The target is a SnoaL-like domain-containing protein.

Target sequence: MSKNLETAKQFYEACETGKGWEVCKQYCHPDATFSAQAGALDGISTVEGYTEWMKNLLTPIPDGHYELLFLAEDEDRNSVAACAVFHGTQTGPGGPVPPTGKTAAADYAYLMVFEGDLIKNMTKIWNDMITLQQIGWA

The binder is a helical minibinder of 90 residues, starting from this sequence: MFERLRKMTKTELIAFLEDLREQVRRVLAADPGDEDSQFMLAILTYNIAELKAMPPEVDDLSEVEGVEDFPLNFLRSLVASYIRLMAARQ

Modelled complex:
């Protein structure tokens, strides 16, 4: 496994288990940028912000967990894609509505661009509306 | 829109959300099957009540800590997304 693939896998596992920026920062440039076209992520423009968003998501969804499907590398562009499914049920407070008891299975990908050995930019590809409908938040 | 919502006081945000809820009700009167508007109505109804339940002396929302920050920013994101959707339908 290449260095960038290993780093991407470790970042993915830390981020998706809600370790937050305190742990995730070791895999990232401190100014690493983030974007997504998902409206549920509006206002988040840094990888730091995204890792904190993901950490906070596990309050309303305390059983939140992931199923990694695969990683793929584009060595020429210093980039890694991680494709996965997130699973969870809103049984906790702290979401946009009271606990719904509904379960989501959310397809998504992280597109990570490296500068040197660290993540410099990440894009999340996610159909947020489908996930929000599944979990009772839309 | 998200940054505009983020800068609002509690009083301003409640007024904005109440106005948006009336607009959503008019959309649903004309198209009861609009799922985007059905969901937004539910979200607005719940969160207007939650904002009104905060202590009356709290008006600067940056003073709210912890879990309140995440739900409030998430609400702003959903509202901003809905407004963009409705503008695109014009």

The site on the target combines helix residues, including W53, N56, L57, T59 and L132, with loops around G39 to G43, G94 to P98 and G136 to A138. All structures and binding changes here are computed predictions, not laboratory measurements. Each variant is made from the running best and replaces it only if it improves on it. The first running best is the starting design, which cannot be placed reliably on the target, so its contacts are unknown.

## Variant 1

Problem: The mutation is N to Y at position 47, in binder helix 3. Is this variant predicted to hold onto the target as well as before?

Solution: No, it is predicted to hold on less well. Its placement is also uncertain, so no contact explains the loss.

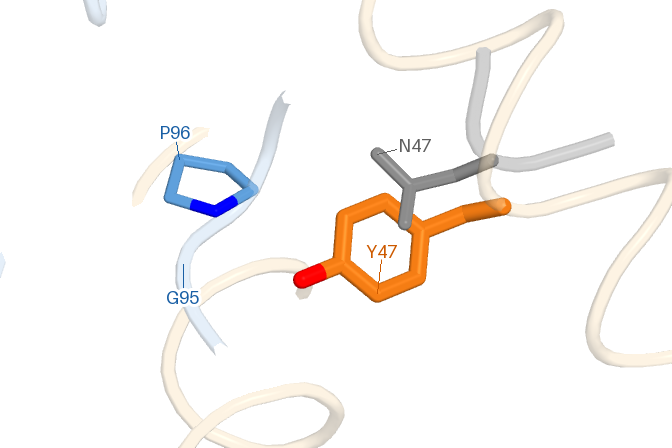
N to Y at position 47 near target G95 and P96, with the old side chain gray, the new one orange and target residues blue. Here and below, any dashes link polar atoms that lie close in one sampled model; the text counts only contacts that most of the models share.

## Variant 2

Problem: Summarise the predicted binding consequence of T to R at position 45, in binder helix 3.

Solution: Essentially unaltered binding is predicted, and the mutation is not kept. The arginine makes no consistent contact with the target, which may be why its added length and charge matter little.

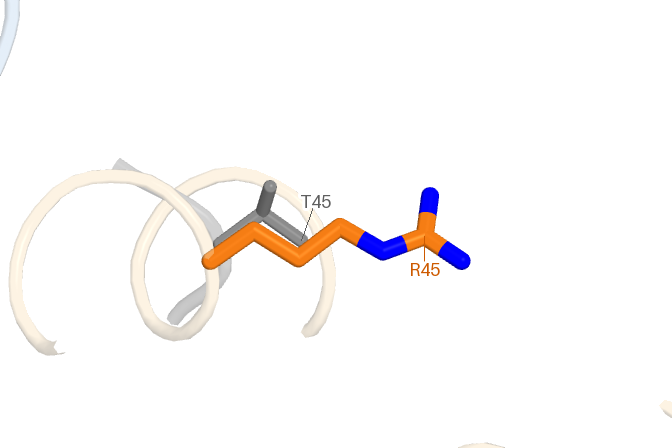
T to R at position 45, with no target residue close enough to be drawn.

## Variant 3

Problem: Binder helix 3 takes two mutations, F to W at position 39 and Y to V at position 46. Is this variant predicted to be a stronger binder than the running best?

Solution: No, it is predicted to be weaker. One aromatic side chain grows and another is lost, but this uncertainly placed variant cannot by itself show which is responsible.

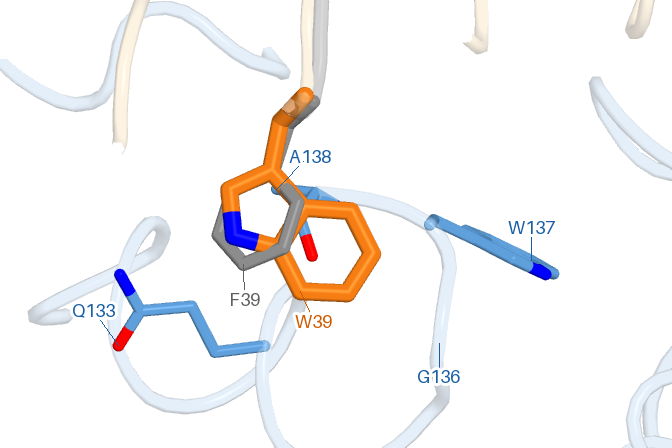
F to W at position 39, with target Q133, G136, W137 and A138.

## Variant 4

Problem: Does Y to A at position 46, in binder helix 3, make a stronger predicted binder?

Solution: No, it makes a weaker one in the prediction. There are no reliable contacts to consult, but the cost of trimming tyrosine to a methyl group suggests that its ring does something useful.

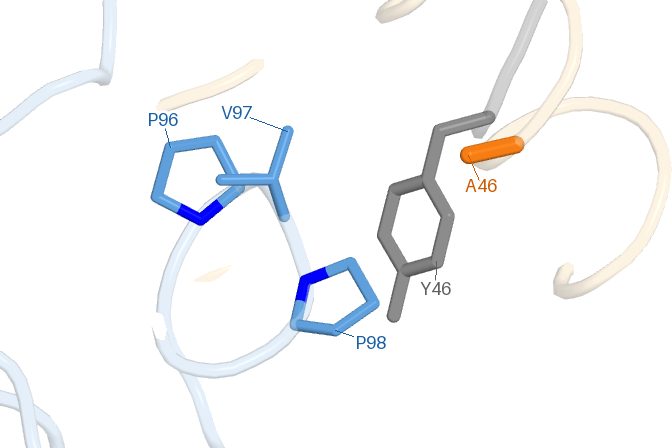
Y to A at position 46, with target P96, V97 and P98.

## Variant 5

Problem: What does L to M at position 78, in binder helix 4, do to predicted affinity?

Solution: It leaves predicted affinity about unchanged, and the binder's placement is still unresolved. The two side chains are hydrophobic and similar in size, so they may serve equally well. Leucine stays.

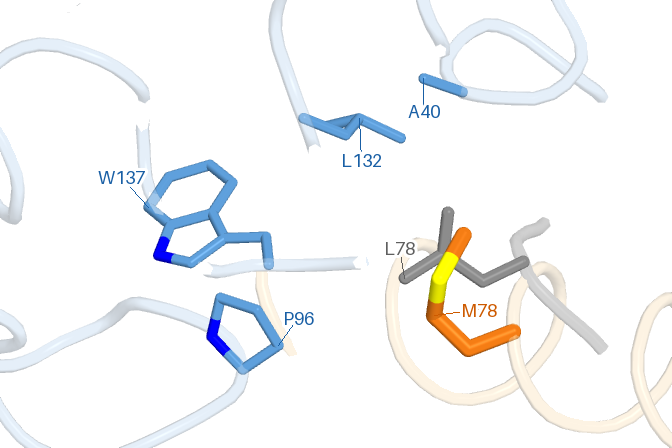
L to M at position 78, with target A40, P96, L132 and W137.

## Variant 6

Problem: Say what F to W at binder position 39 does, on its own, to the modelled interaction.

Solution: Nothing notable; the modelled interaction holds, and the mutation is not kept. The tryptophan rests against target W137 and A138, yet offers no advantage over phenylalanine. This points to the mutation at position 46 as the likelier cause of the loss in variant 3.

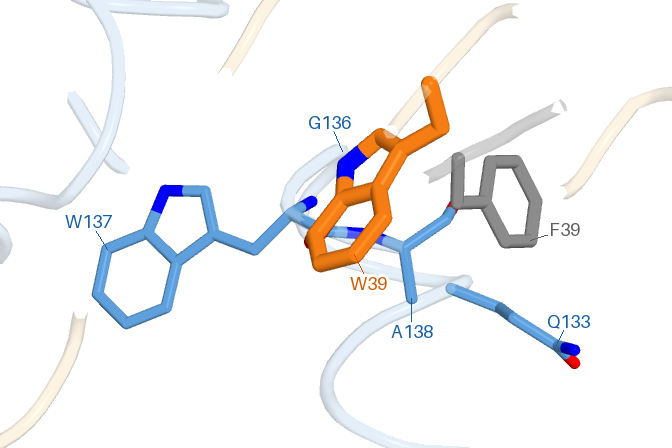
F to W at position 39, with target Q133, G136, W137 and A138.

## Variant 7

Problem: With F to M at position 2, in helix 1, is the binder expected to hold onto the target as well as before?

Solution: Yes, it is expected to hold about as well, though its contacts remain uncertain. An aromatic ring seems dispensable here at this stage, but with nothing gained, phenylalanine stays.

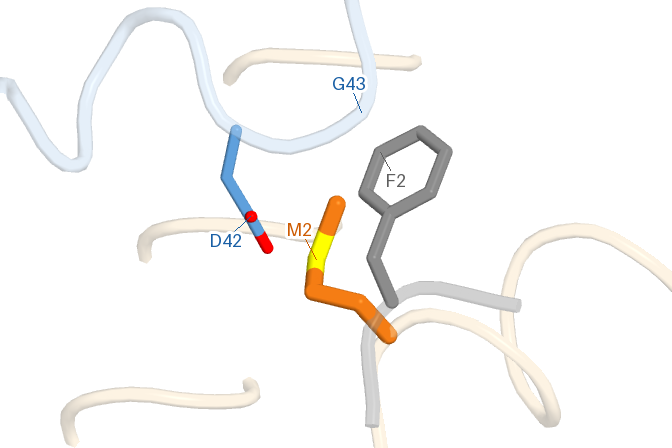
F to M at position 2, with target D42 and G43.

## Variant 8

Problem: Summarise the predicted consequence of Y to W at position 46, in binder helix 3, together with V to R at position 67, in helix 4.

Solution: Reduced binding is predicted, with no dependable placement. The larger ring might fit poorly, or the new charge might be unwelcome; the two effects cannot be separated.

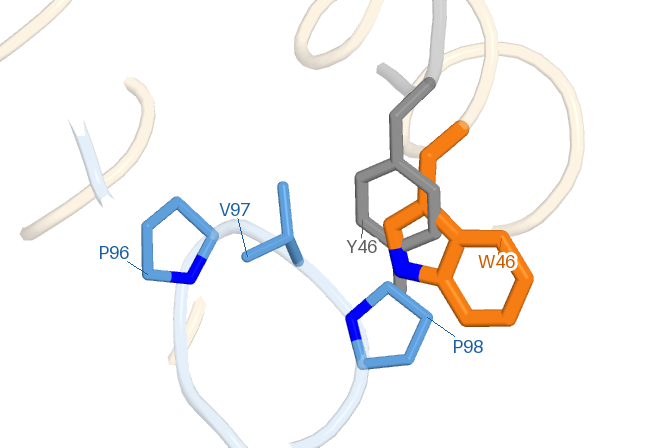
Y to W at position 46, with target P96, V97 and P98.

## Variant 9

Problem: Is the variant with Y to L at binder position 46 predicted to bind more strongly than the running best?

Solution: No, its predicted binding is weaker, and its contacts are unresolved. Since leucine and alanine both fall short of tyrosine, hydrophobicity alone seems insufficient. The flat ring or its hydroxyl may matter.

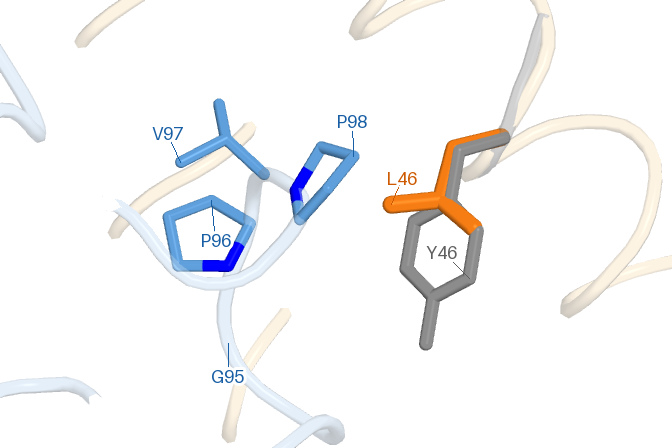
Y to L at position 46, with the old binder laid onto the new pose beside target G95, P96, V97 and P98.

## Variant 10

Problem: Does F to T at position 70, in binder helix 4, make a stronger predicted binder?

Solution: No, the predicted binding is weaker. A small polar side chain offers much less surface to bury than a phenyl ring, a plausible cause that the uncertain placement cannot confirm.

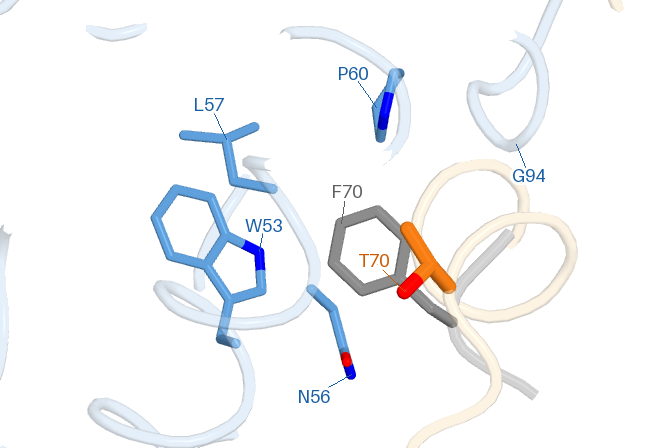
F to T at position 70, with target W53, N56, L57, P60 and G94.

## Variant 11

Problem: The binder takes I to Q at position 43, in helix 3, and V to M at position 67, in helix 4. What does the pair do to predicted affinity?

Solution: It lowers predicted affinity. Glutamine adds polarity and methionine adds length, but no reliable contacts explain the result, and neither mutation can be singled out.

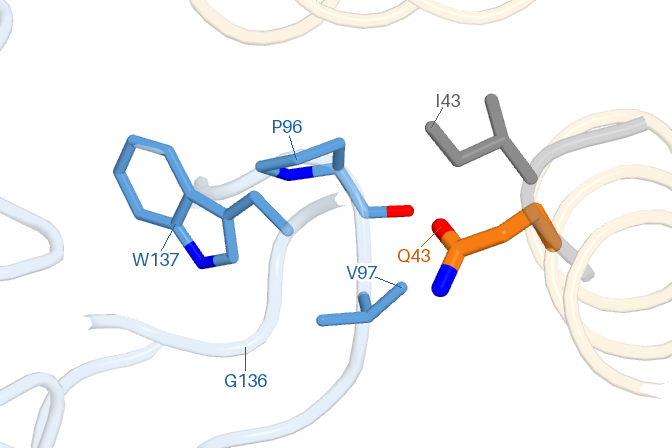
I to Q at position 43, with target P96, V97, G136 and W137.

## Variant 12

Problem: Say what F to V at position 39, in binder helix 3, does to the modelled interaction.

Solution: It tightens the modelled interaction greatly, and this variant becomes the running best. The binder now has a defined placement, with its V39 against target W137 and A138. Tryptophan reaches the same residues without benefit, so touching them is not enough. A compact side chain probably lets the helix settle against this loop, where either aromatic ring is too bulky.

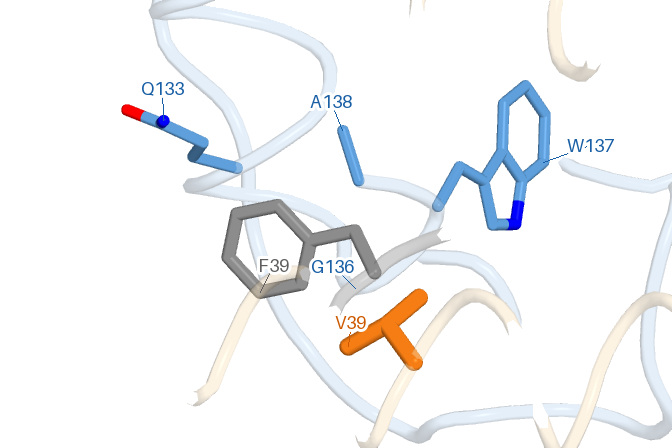
F to V at position 39, with target Q133, G136, W137 and A138.

## Variant 13

Problem: In the new running best, binder I43 in helix 3 lies against target V97. With I to T at position 43, is the binder predicted to hold on as well as before?

Solution: No, it is predicted to hold on less well. Threonine still meets target V97, but binder S77 loses its contact with target A40, and binder L78 with target L132. A smaller, more polar partner for V97 may shift the way the binder sits, with effects that reach helix 4.

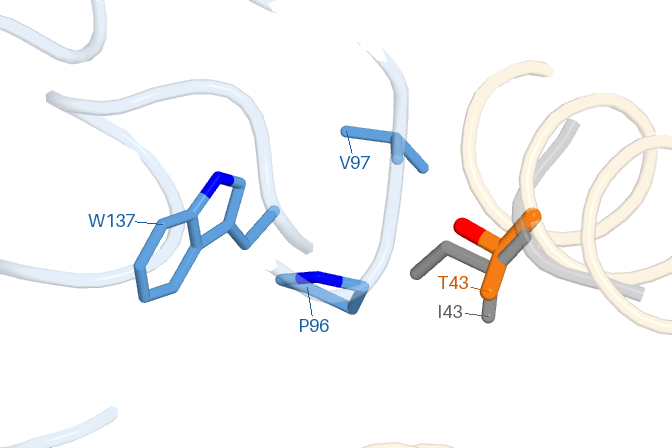
I to T at position 43, with target P96, V97 and W137.

## Variant 14

Problem: Binder V67, in helix 4, touches target E52. Summarise the predicted consequence of V to Y at position 67.

Solution: Predicted binding is about the same, so valine stays. The tyrosine finds no lasting partner on the target, which suggests that the contact with E52 contributes little.

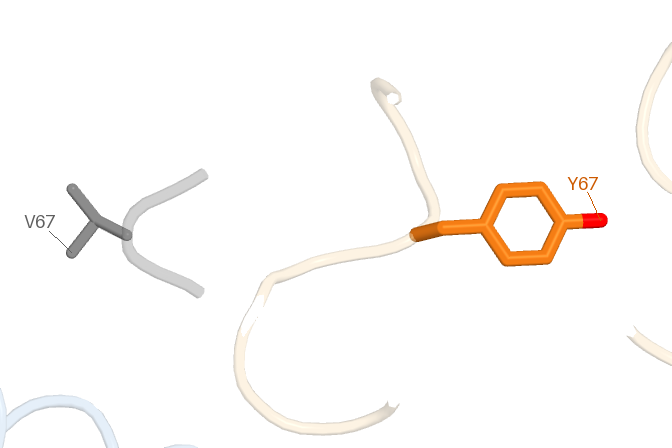
V to Y at position 67, with the old binder laid onto the new pose and no target residue close enough to be drawn.

## Variant 15

Problem: Binder Y46, in helix 3, lies along target P96, V97 and P98, while binder S77, in helix 4, touches target A40. Do Y to L at position 46 and S to L at position 77 together give a stronger predicted binder than the running best?

Solution: No, predicted binding is far weaker, and the binder can no longer be placed reliably. Aromatic rings stack well against prolines, which may explain why every replacement of Y46 so far accompanies a loss. The added bulk at position 77 could also contribute.

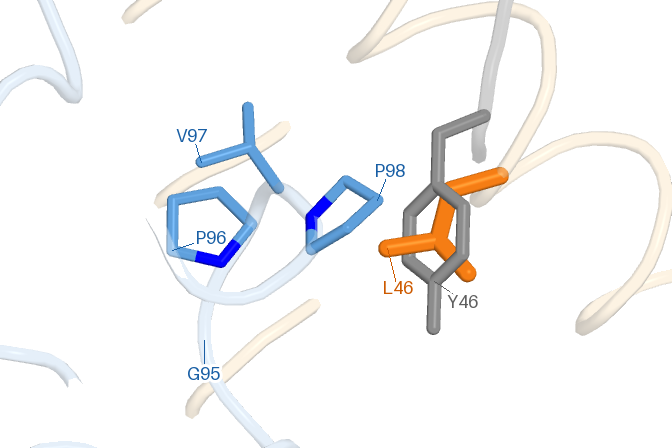
Y to L at position 46, with target G95, P96, V97 and P98.

## Variant 16

Problem: Binder P71, in helix 4, only grazes target G94. Does P to R at position 71 make a stronger predicted binder?

Solution: Yes, it is predicted to be far stronger, and it becomes the running best. The arginine lies against target G94 and G95. Elsewhere, binder V67 gains contact with target T59, binder F74 trades target P96 for W53, and binder S77 leaves target A40 and forms a hydrogen bond to the backbone of target G39. Binder L78 loses target L132.

Glycines leave the loop's backbone exposed, and a long side chain can lie along it. Removing proline, which cannot donate a backbone hydrogen bond, may also let helix 4 take a better shape. Either effect could underlie the gain.

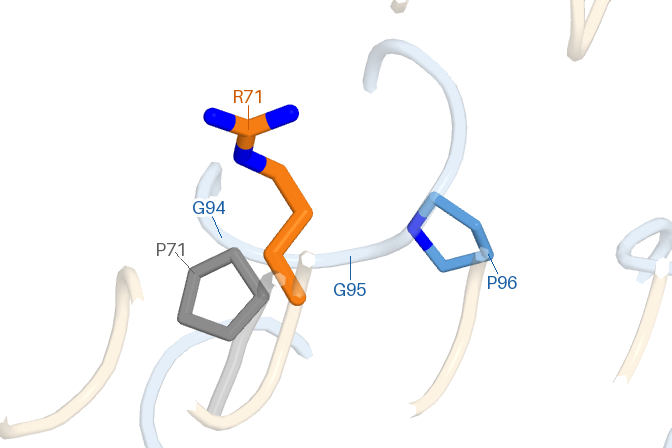
P to R at position 71, with target G94, G95 and P96.

## Variant 17

Problem: Binder I43, in helix 3, touches target V97, and binder F74, in helix 4, sits among target A40, W53, L132 and W137. What do I to V at position 43 and F to M at position 74 together do to predicted affinity?

Solution: They raise predicted affinity, and both are kept. The valine still touches target V97. The methionine retains target A40, L132 and W137, and exchanges W53 for P96. Binder F70 and L78 both gain contact with target W137.

Flexible methionine may fit this hydrophobic patch more easily than a rigid ring, while valine shortens position 43 without the polarity of threonine. Neither mutation is tested alone, so the credit belongs to the pair.

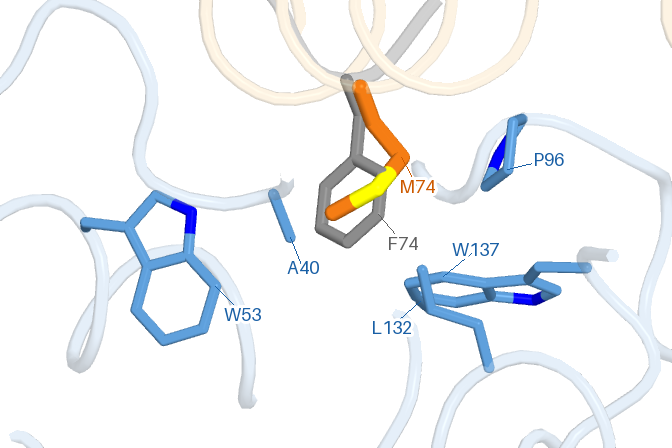
F to M at position 74, with target A40, W53, P96, L132 and W137.

## What the target wants

The overall best is variant 17, predicted to bind far better than the start and with a confidently modelled interface. It carries F to V at position 39, I to V at position 43, P to R at position 71 and F to M at position 74.

Its sequence: MFERLRKMTKTELIAFLEDLREQVRRVLAADPGDEDSQVMLAVLTYNIAELKAMPPEVDDLSEVEGVEDFRLNMLRSLVASYIRLMAARQ

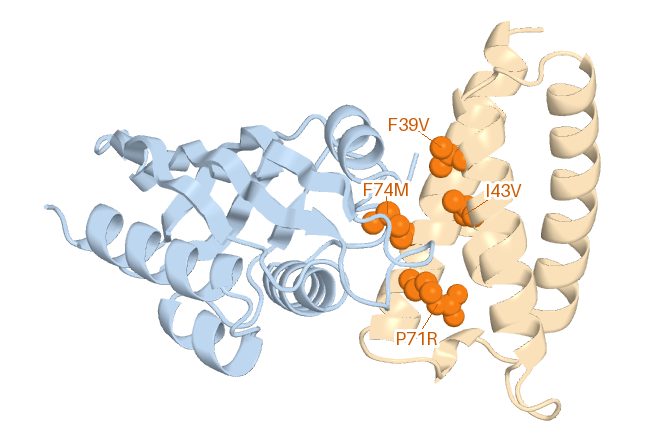
The whole final complex, with the target pale blue, the binder pale orange and the side chains that differ from the start as orange spheres.

The predictions favor a largely hydrophobic face built from binder helices 3 and 4. On helix 3, they favor a compact valine at position 39 against target W137 and A138, a nonpolar branched side chain at 43 against target V97, and tyrosine at 46 along target P96 to P98. Binder N47 adds a hydrogen bond to the backbone of target P96.

On helix 4, they favor phenylalanine at 70 against target W53, N56, L57 and W137, and arginine at 71 along target G94 and G95. Methionine at 74, favored together with valine at 43, joins binder L78 in covering target P96 and W137, while binder S77 hydrogen bonds to the backbone of target G39. Binder positions 2, 67 and 78 all touch the target but tolerate the single mutations tried in earlier backgrounds, and position 45 appears to lie outside the interface.

The predictions argue against bulky aromatics at binder position 39, polar side chains at 43, any of the tested replacements for Y46, tyrosine at 47, threonine at 70 and proline at 71.